Engineer: What is the starting design, and how does it sit?

Analyst: It is a nanobody against a MORN repeat-containing protein from Actinomycetes, lying mainly across the target's strands. Every structure and binding outcome here comes from computation rather than experiment.

Engineer: These are the sequences, numbered sequentially rather than by an antibody scheme.

Target: MRTRARVGIVAAMATVLVGATSTAAYADYYTSGCRNAYNDSGGLDCWVMFWKDGIALGGGEFHAYGEHLFAYDSWADGRGVYVGATWWEGSYKHSNGFKLTSGANTSRTLDLGNIPEGTSVTFTSCQTDDGALLNCRTQTARA

Starting nanobody: DVQLQASGGGSVQAGGSLRLSCVASQNIDKFWYMGWYRQVPGSQRERVALIGRVFIDYAGSVEGRFTISRDNAKNSIYLQMNNLKPEDSAVYYCRANGNGGYWGQGTQVTVSS

In silico complex, binder last:
């Protein structure tokens, strides 16, 4: 069975699900969370990690210090990883993100630029499948 | 090439504590995450705990009893294991992942009833 997402980010709600073994590189479950940023007083870091059969396939992170998105892909047969951030400055909406599709053992950081301290940032991370987003998890981070 | 040296295993009675250490041959801030896996004979290695720059993840069977930590200045991670049970007996392996995956030599943990 193939899993696909053809629309933008959809919050798929499973904070932790233990799933069955599969030969496809789709995640069986994900783990996610946010915590106070070590290096940025008032900031909130967030992360999503995609798992299959106890193996970490990849993940996405928002780092409040330096306002970065980070994604990595650990598995040769795995899908890619998407990370994205949306925030407001007054009435103006900012959005930026990327898909990491370079294959196993790759990573990428995206500098989001200056985000005002204390700004709520909608952070989303998904697996990718041929450009489509699937298994998305959205969390509220803080710059 | 990265080398990981695990230590701190041993024998302890149920309810006891042990602390495992893993020292990397290079700066650990280059890795996406490090952690501990364990293996009993005849089974696959299972995740115990992982630590990244912004996250910590525990297997459900050890949450609340084990604590993972890292010290970048010493290129090390640690696993404090409290309230040990006989089912925690295994060879414990250190892992680091980041542009390649690396395993350390195992350290035996034996918990007797």
């Amino acid at each position: 069975m193939r899993t696909r997402a053809r629309v933008g980010i959809v919050a798929a709600m499973a904070t932790v699900l233990v799933g069955a073994t599969s030969t496809a590189a789709y995640a069986d479950y994900y783990t996610s969370g946010c915590r106070n940023a070590y290096n940025d007083s008032g900031g909130l870091d967030c992360w999503v990690m995609f798992w299959k059969d106890g193996i970490a396939l990849g993940g996405g992170e928002f780092h409040a210090y330096g306002e970065h998105l980070f994604a990595y892909d650990s598995w040769a047969d795995g899908r890619g990883v998407y990370v994205g951030a949306t925030w407001w400055e007054g009435s103006y909406k900012h959005s930026n993100g990327f898909k990491l599709t370079s294959g196993a053992n790759t990573s990428r950081t995206l500098d989001l630029g200056n985000i005002p301290e204390g700004t709520s940032v909608t952070f989303t991370s998904c697996q990718t499948d041929d450009g489509a987003l699937l298994n998305c998890r959205t969390q509220t981070a803080r710059a | 090439d990265v080398q990981l040296q695990a230590s701190g295993g041993g024998s302890v009675q149920a309810g006891g504590s042990l602390r495992l250490s893993c020292v990397a041959s290079q700066n650990i801030d280059k890795f996406w995450y490090m952690g501990w896996y364990r293996q009993v004979p005849g089974s696959q290695r299972e995740r115990v705990a992982l630590i990244g720059r912004v996250f910590i993840d525990y297997a459900g069977s050890v949450e609340g009893r084990f604590t993972i930590s890292r010290d970048n200045a010493k290129n090390s991670i640690y696993l404090q294991m409290n309230n040990l049970k006989p089912e925690d007996s295994a060879v414990y392996y250190c892992r680091a992942n980041g542009n390649g995956g690396y395993w350390g030599q195992g350290t035996q943990v034996t918990v007797s009833s």

Analyst: The binder's CDR1 rests on target M49 and the patch around Y72. CDR2 hydrogen-bonds through its backbone to target R35 and covers W47 and M49. Framework R47 meets target W51, and CDR3 reaches target S74.

Engineer: Binder Y33 lies against target M49 and Y72, and binder F55 against target W47 and M49. What does Y33H/F55Y do?

Analyst: Predicted affinity is lower. Both new rings keep the same partners, and binder E63 gains a salt bridge to target R4. Added polarity may suit this hydrophobic surface poorly, but neither substitution is isolated.

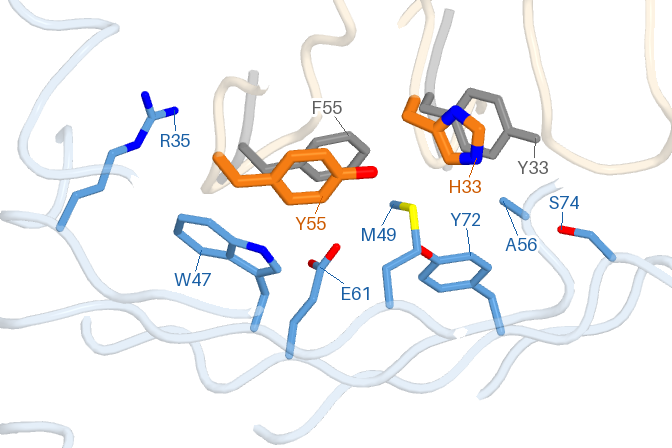
Y33H/F55Y near target W47, M49 and Y72, with old side chains gray, new ones orange and target residues blue. The close-ups each come from a single predicted structure, whose polar contacts are dashed; the description keeps to bonds found in a majority of the models.

Engineer: Binder V54 bonds through its backbone to target R35 and nestles against D45, W47, E61 and H63. What about V54T?

Analyst: It is predicted to be severely damaging, and no reliable pose emerges. Threonine has nearly valine's shape, so burying a hydroxyl in place of a methyl is the likely cost.

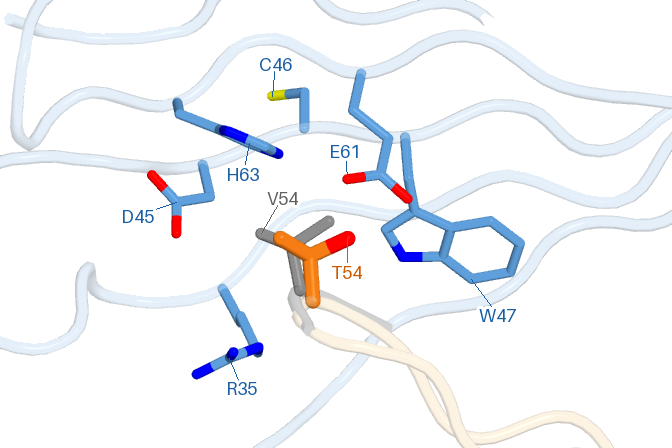
V54T among target R35, D45, W47, E61 and H63.

Engineer: Take F55V/D57E. Binder F55 covers target W47 and M49, while D57 only grazes target T31 and W51.

Analyst: This mutant is a better predicted binder and becomes the working design. V55 keeps both partners, and the longer E57 reaches target A5, T31 and W47, hydrogen-bonding to T31. Binder G52 gains a backbone bond to target R35, while binder I56 and V54 add contacts with target R35 and C46, respectively. CDR2 may settle more closely, though the substitutions share the credit.

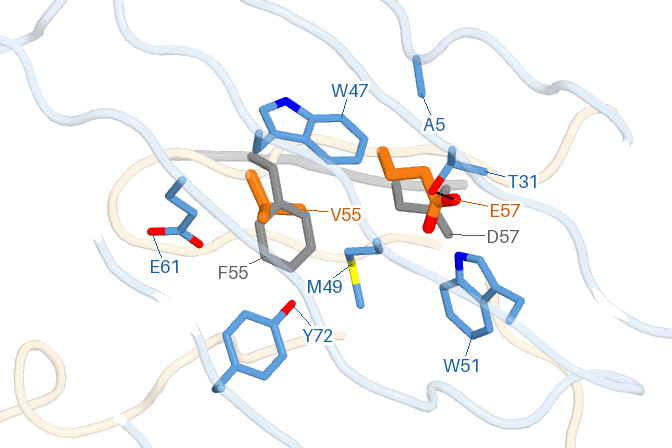
F55V/D57E beside target A5, T31, W47 and M49.

Engineer: And V54Y/V55F? Both valines touch target W47, with V54 also near target E61 and H63, and V55 on M49.

Analyst: The calculation strongly disfavors it and finds no dependable pose. Phenylalanine at 55 was accommodated at the start, so crowding by Y54 is plausible, though unproven.

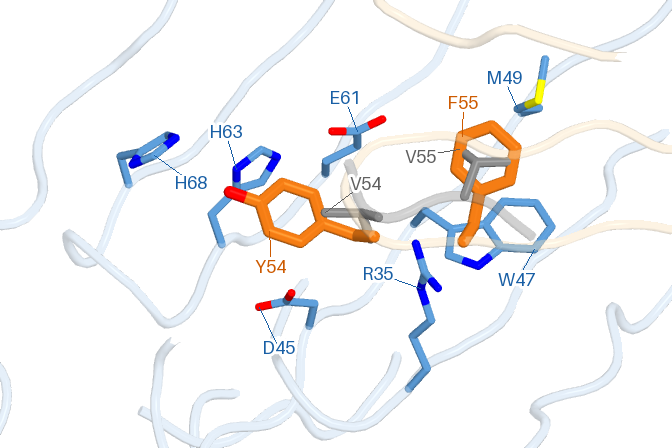
V54Y/V55F laid onto the earlier pose, near target R35, W47, M49 and H63.

Engineer: Binder R53 and V54 both make backbone bonds to target R35. How does R53T/V54T fare?

Analyst: Predicted affinity is much lower. Both bonds survive and T54 hydrogen-bonds to target E61, but it leaves C46 and H63, and binder I56 loses target R35. As with V54T alone, a polar group seems a poor substitute for snug packing, although R53T may contribute.

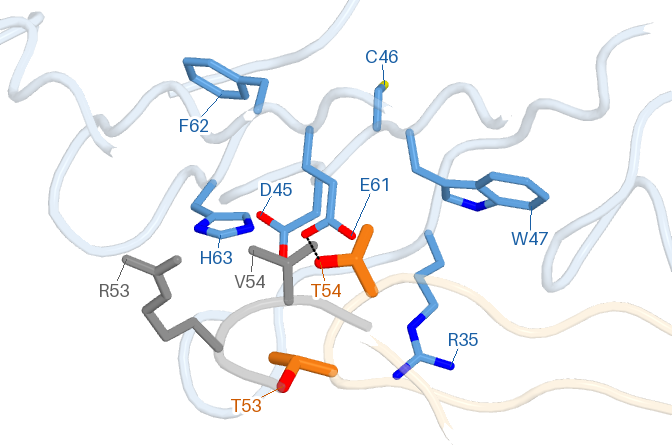
R53T/V54T near target R35, C46, E61 and H63.

Engineer: Consider Y33R/G52S. Binder Y33 rests on target M49 and Y72, and the G52 backbone bonds to target R35.

Analyst: The pair is predicted to be highly deleterious, with no credible pose. Arginine brings charge to a hydrophobic patch, and serine adds a side chain where there may be no room. Either could be responsible.

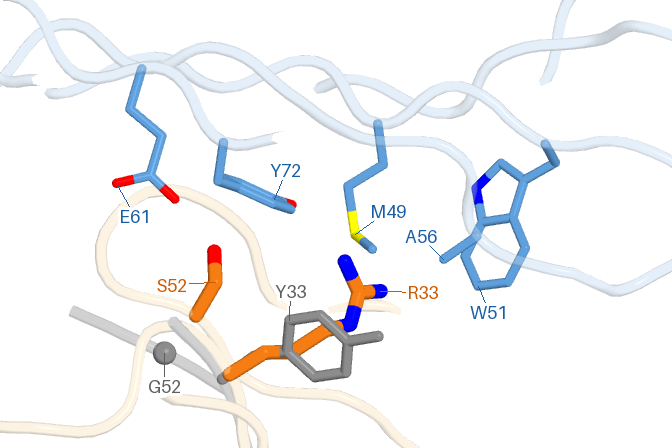
Y33R/G52S laid onto the earlier pose, near target M49, W51 and Y72.

Engineer: What happens with V55Y alone, replacing the valine on target W47 and M49?

Analyst: It is a far poorer predicted binder, and its placement is uncertain. Tyrosine here also featured in the disfavored Y33H/F55Y, suggesting that a bulky ring tipped with a hydroxyl fits badly.

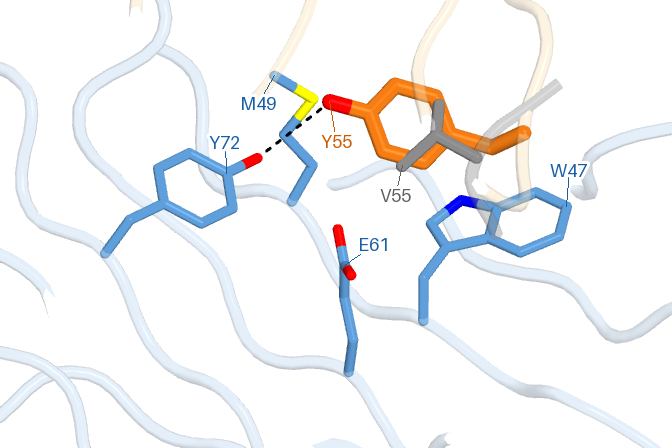
V55Y beside target W47, M49, E61 and Y72.

Engineer: In the working design, CDR3's N97 just brushes target S74. What does N97R do?

Analyst: It is predicted to be advantageous and is carried forward. R97 lies against target S74 and hydrogen-bonds to its backbone and to target N105. Arginine's reach and multiple donors probably suit this polar edge. Binder V55 also gains a backbone bond to target R35.

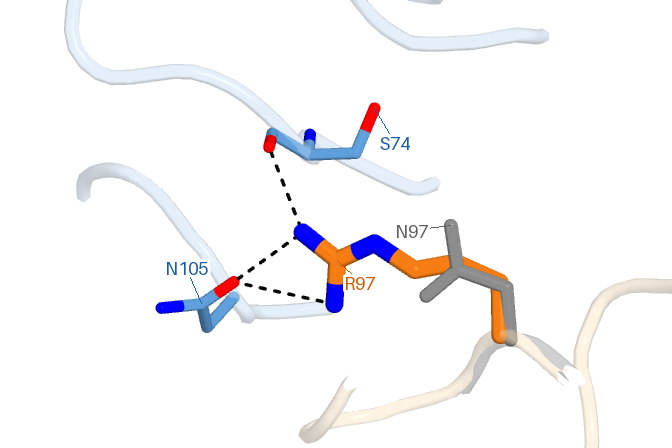
N97R beside target S74 and N105.

Engineer: How about W32F/E57D? Binder W32 spans target F70, Y72, D73, S74 and N105 through S107, while E57 touches target W47 and bonds to T31.

Analyst: The combination is predicted to be neutral, so the working design stands. F32 retains only target F70, Y72 and S107. D57 keeps glutamate's contacts and adds target A5. That might offset the smaller ring, but the contacts do not settle it.

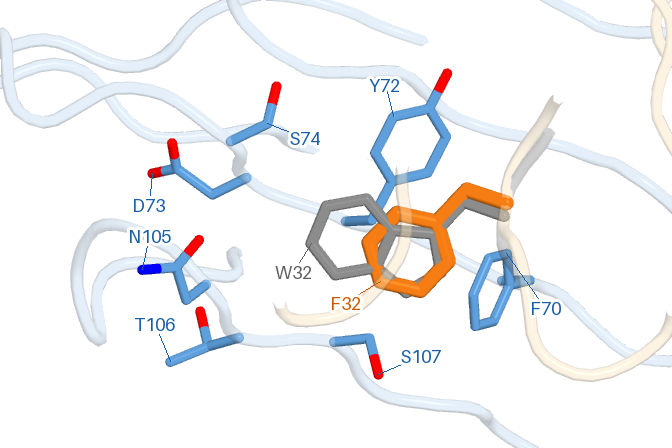
The W32F substitution near target F70, Y72, N105 and S107.

Engineer: With R97 present, what does V54Y/V55F give? Both valines now bond to target R35 through the backbone and touch W47.

Analyst: Predicted affinity is again much lower. The pose shifts: Y54 hydrogen-bonds to target D45, F55 reaches target W51, and binder R53 forms a salt bridge with target E61. But binder positions 52, 54 and 55 lose their backbone bonds to target R35, and binder L50 leaves target M49. The rings seem to push CDR2 out of register.

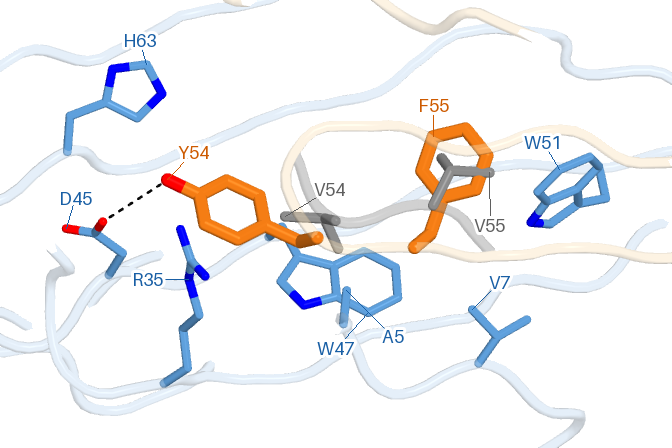
V54Y/V55F with the old binder laid onto the new pose, near target R35, D45, W47 and W51.

Engineer: Binder I56 leans on target R35, and E57 meets target T31 and W47. What about I56M/E57R?

Analyst: The calculation disfavors it. Those contacts persist and R57 adds target W51, but binder V55 loses its backbone bond to target R35. The longer side chains or reversed charge may unsettle CDR2.

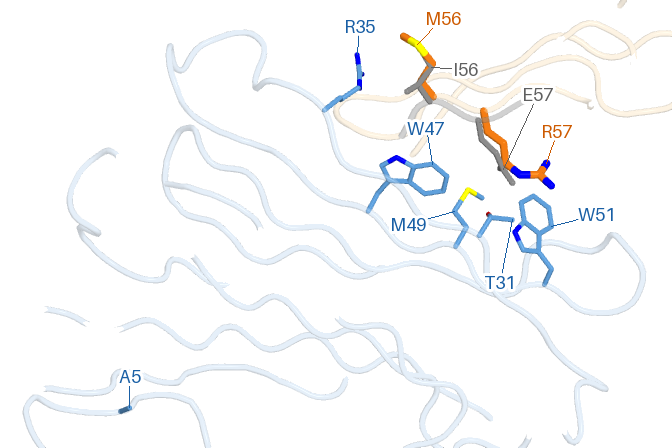
I56M/E57R near target T31, R35, W47 and W51.

Engineer: What of Y58S/N99R? Binder Y58 hardly meets target R2, and N99 only skims target N105, T106 and S107.

Analyst: It is predicted to be beneficial and becomes the working design. S58 has no consistent target contact, and R99 still only skims the same residues, so contacts do not explain the gain.

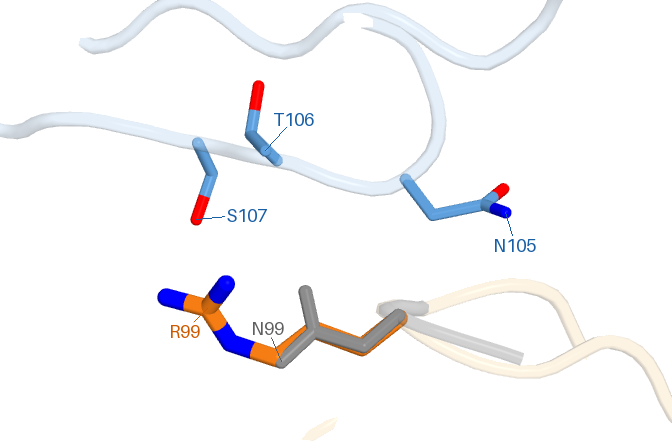
The N99R substitution beside target N105, T106 and S107.

Engineer: And W32F alone, replacing the tryptophan that stretches from target F70 to S107?

Analyst: Here it is predicted to be very damaging. F32 again keeps only target F70, Y72 and S107, and a new salt bridge from binder E63 to target R4 does not compensate. Lost coverage is the likely cost, but the neutral W32F/E57D result suggests that it depends on the surrounding sequence.

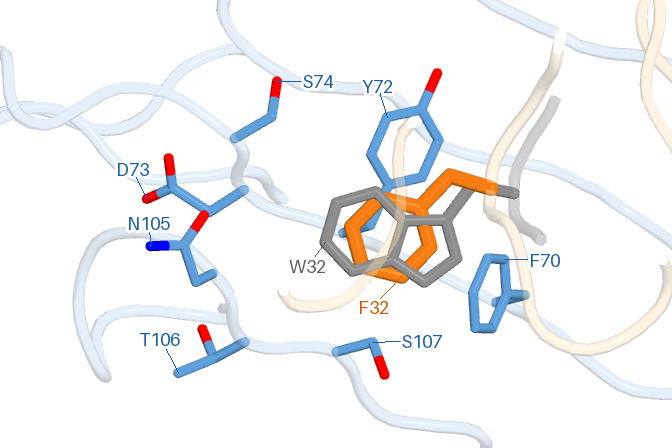
W32F against target F70, Y72, D73, S74 and N105 through S107.

Engineer: Take I51E/V55P. Binder I51 lightly touches target R35, while V55 bonds to it and rests on target W47 and M49.

Analyst: This mutant is a much poorer predicted binder, with no trustworthy pose. Proline lacks a backbone NH and constrains the chain, while glutamate may put charge into the nanobody's core. Either could disrupt CDR2.

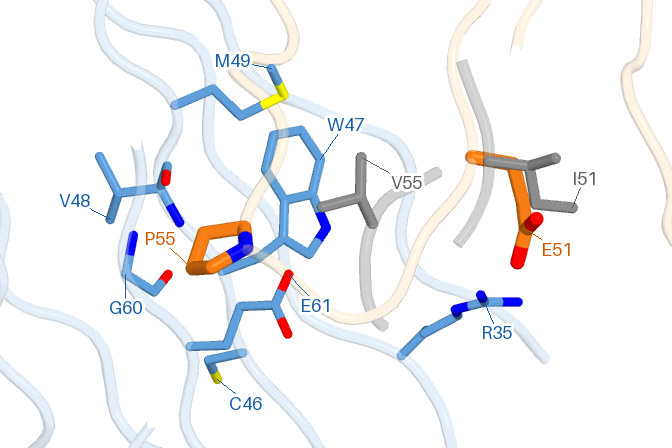
I51E/V55P laid onto the earlier pose, near target R35, W47 and M49.

Engineer: What about V55P/E57D, with V55 holding those same contacts and E57 against target W47?

Analyst: It is strongly disfavored by the calculation and also lacks a reliable pose. Aspartate at 57 appears in both the start and a neutral mutant, so proline is the likelier cause.

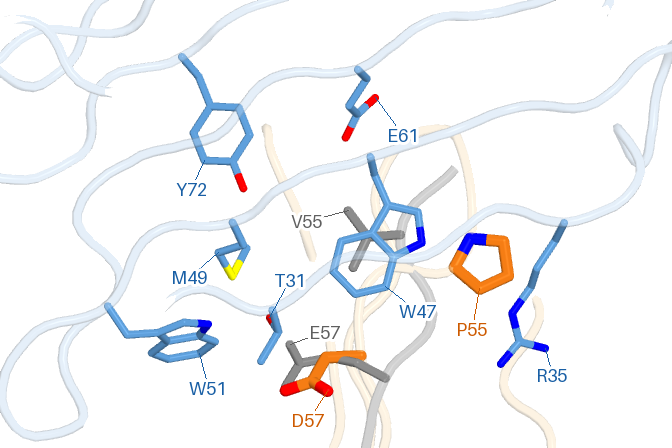
V55P/E57D near target T31, R35, W47 and M49.

Engineer: Which design is best overall?

Analyst: The one carrying F55V/D57E/Y58S/N97R/N99R. Its predicted affinity is far higher than the start's, and its interface is modelled with confidence.

Final nanobody: DVQLQASGGGSVQAGGSLRLSCVASQNIDKFWYMGWYRQVPGSQRERVALIGRVVIESAGSVEGRFTISRDNAKNSIYLQMNNLKPEDSAVYYCRARGRGGYWGQGTQVTVSS

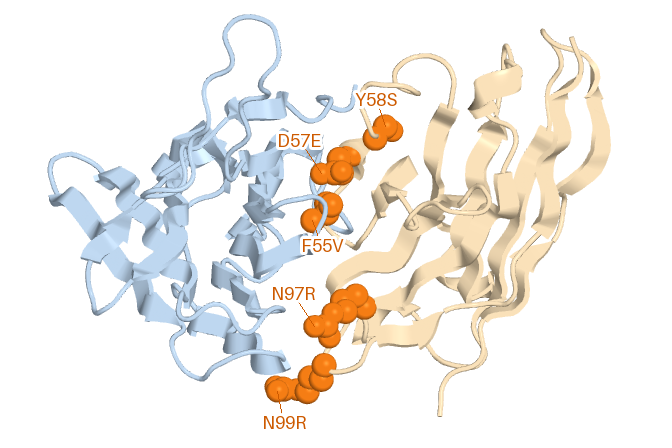
The final complex, target pale blue and binder pale orange, with side chains that differ from the start as orange spheres.

Engineer: So what does this target want from a binder?

Analyst: The predictions favor a CDR2 whose backbone, from 52 through 55, bonds to target R35, with compact, nonpolar valines at 54 and 55 against target W47. They favor broad aromatic coverage from binder W32 around target F70 and Y72, with binder Y33 and L50 on target M49. A long hydrogen-bond donor, arginine at 97, suits target S74 and N105. Either acidic residue appears acceptable at 57, and the benefit of S58 with R99 remains unexplained. The predictions argue against threonine or tyrosine at 54, tyrosine or proline at 55, and shrinking W32, though several of these were seen only in pairs. New polar contacts do not appear to repay disturbing CDR2's fit against target R35.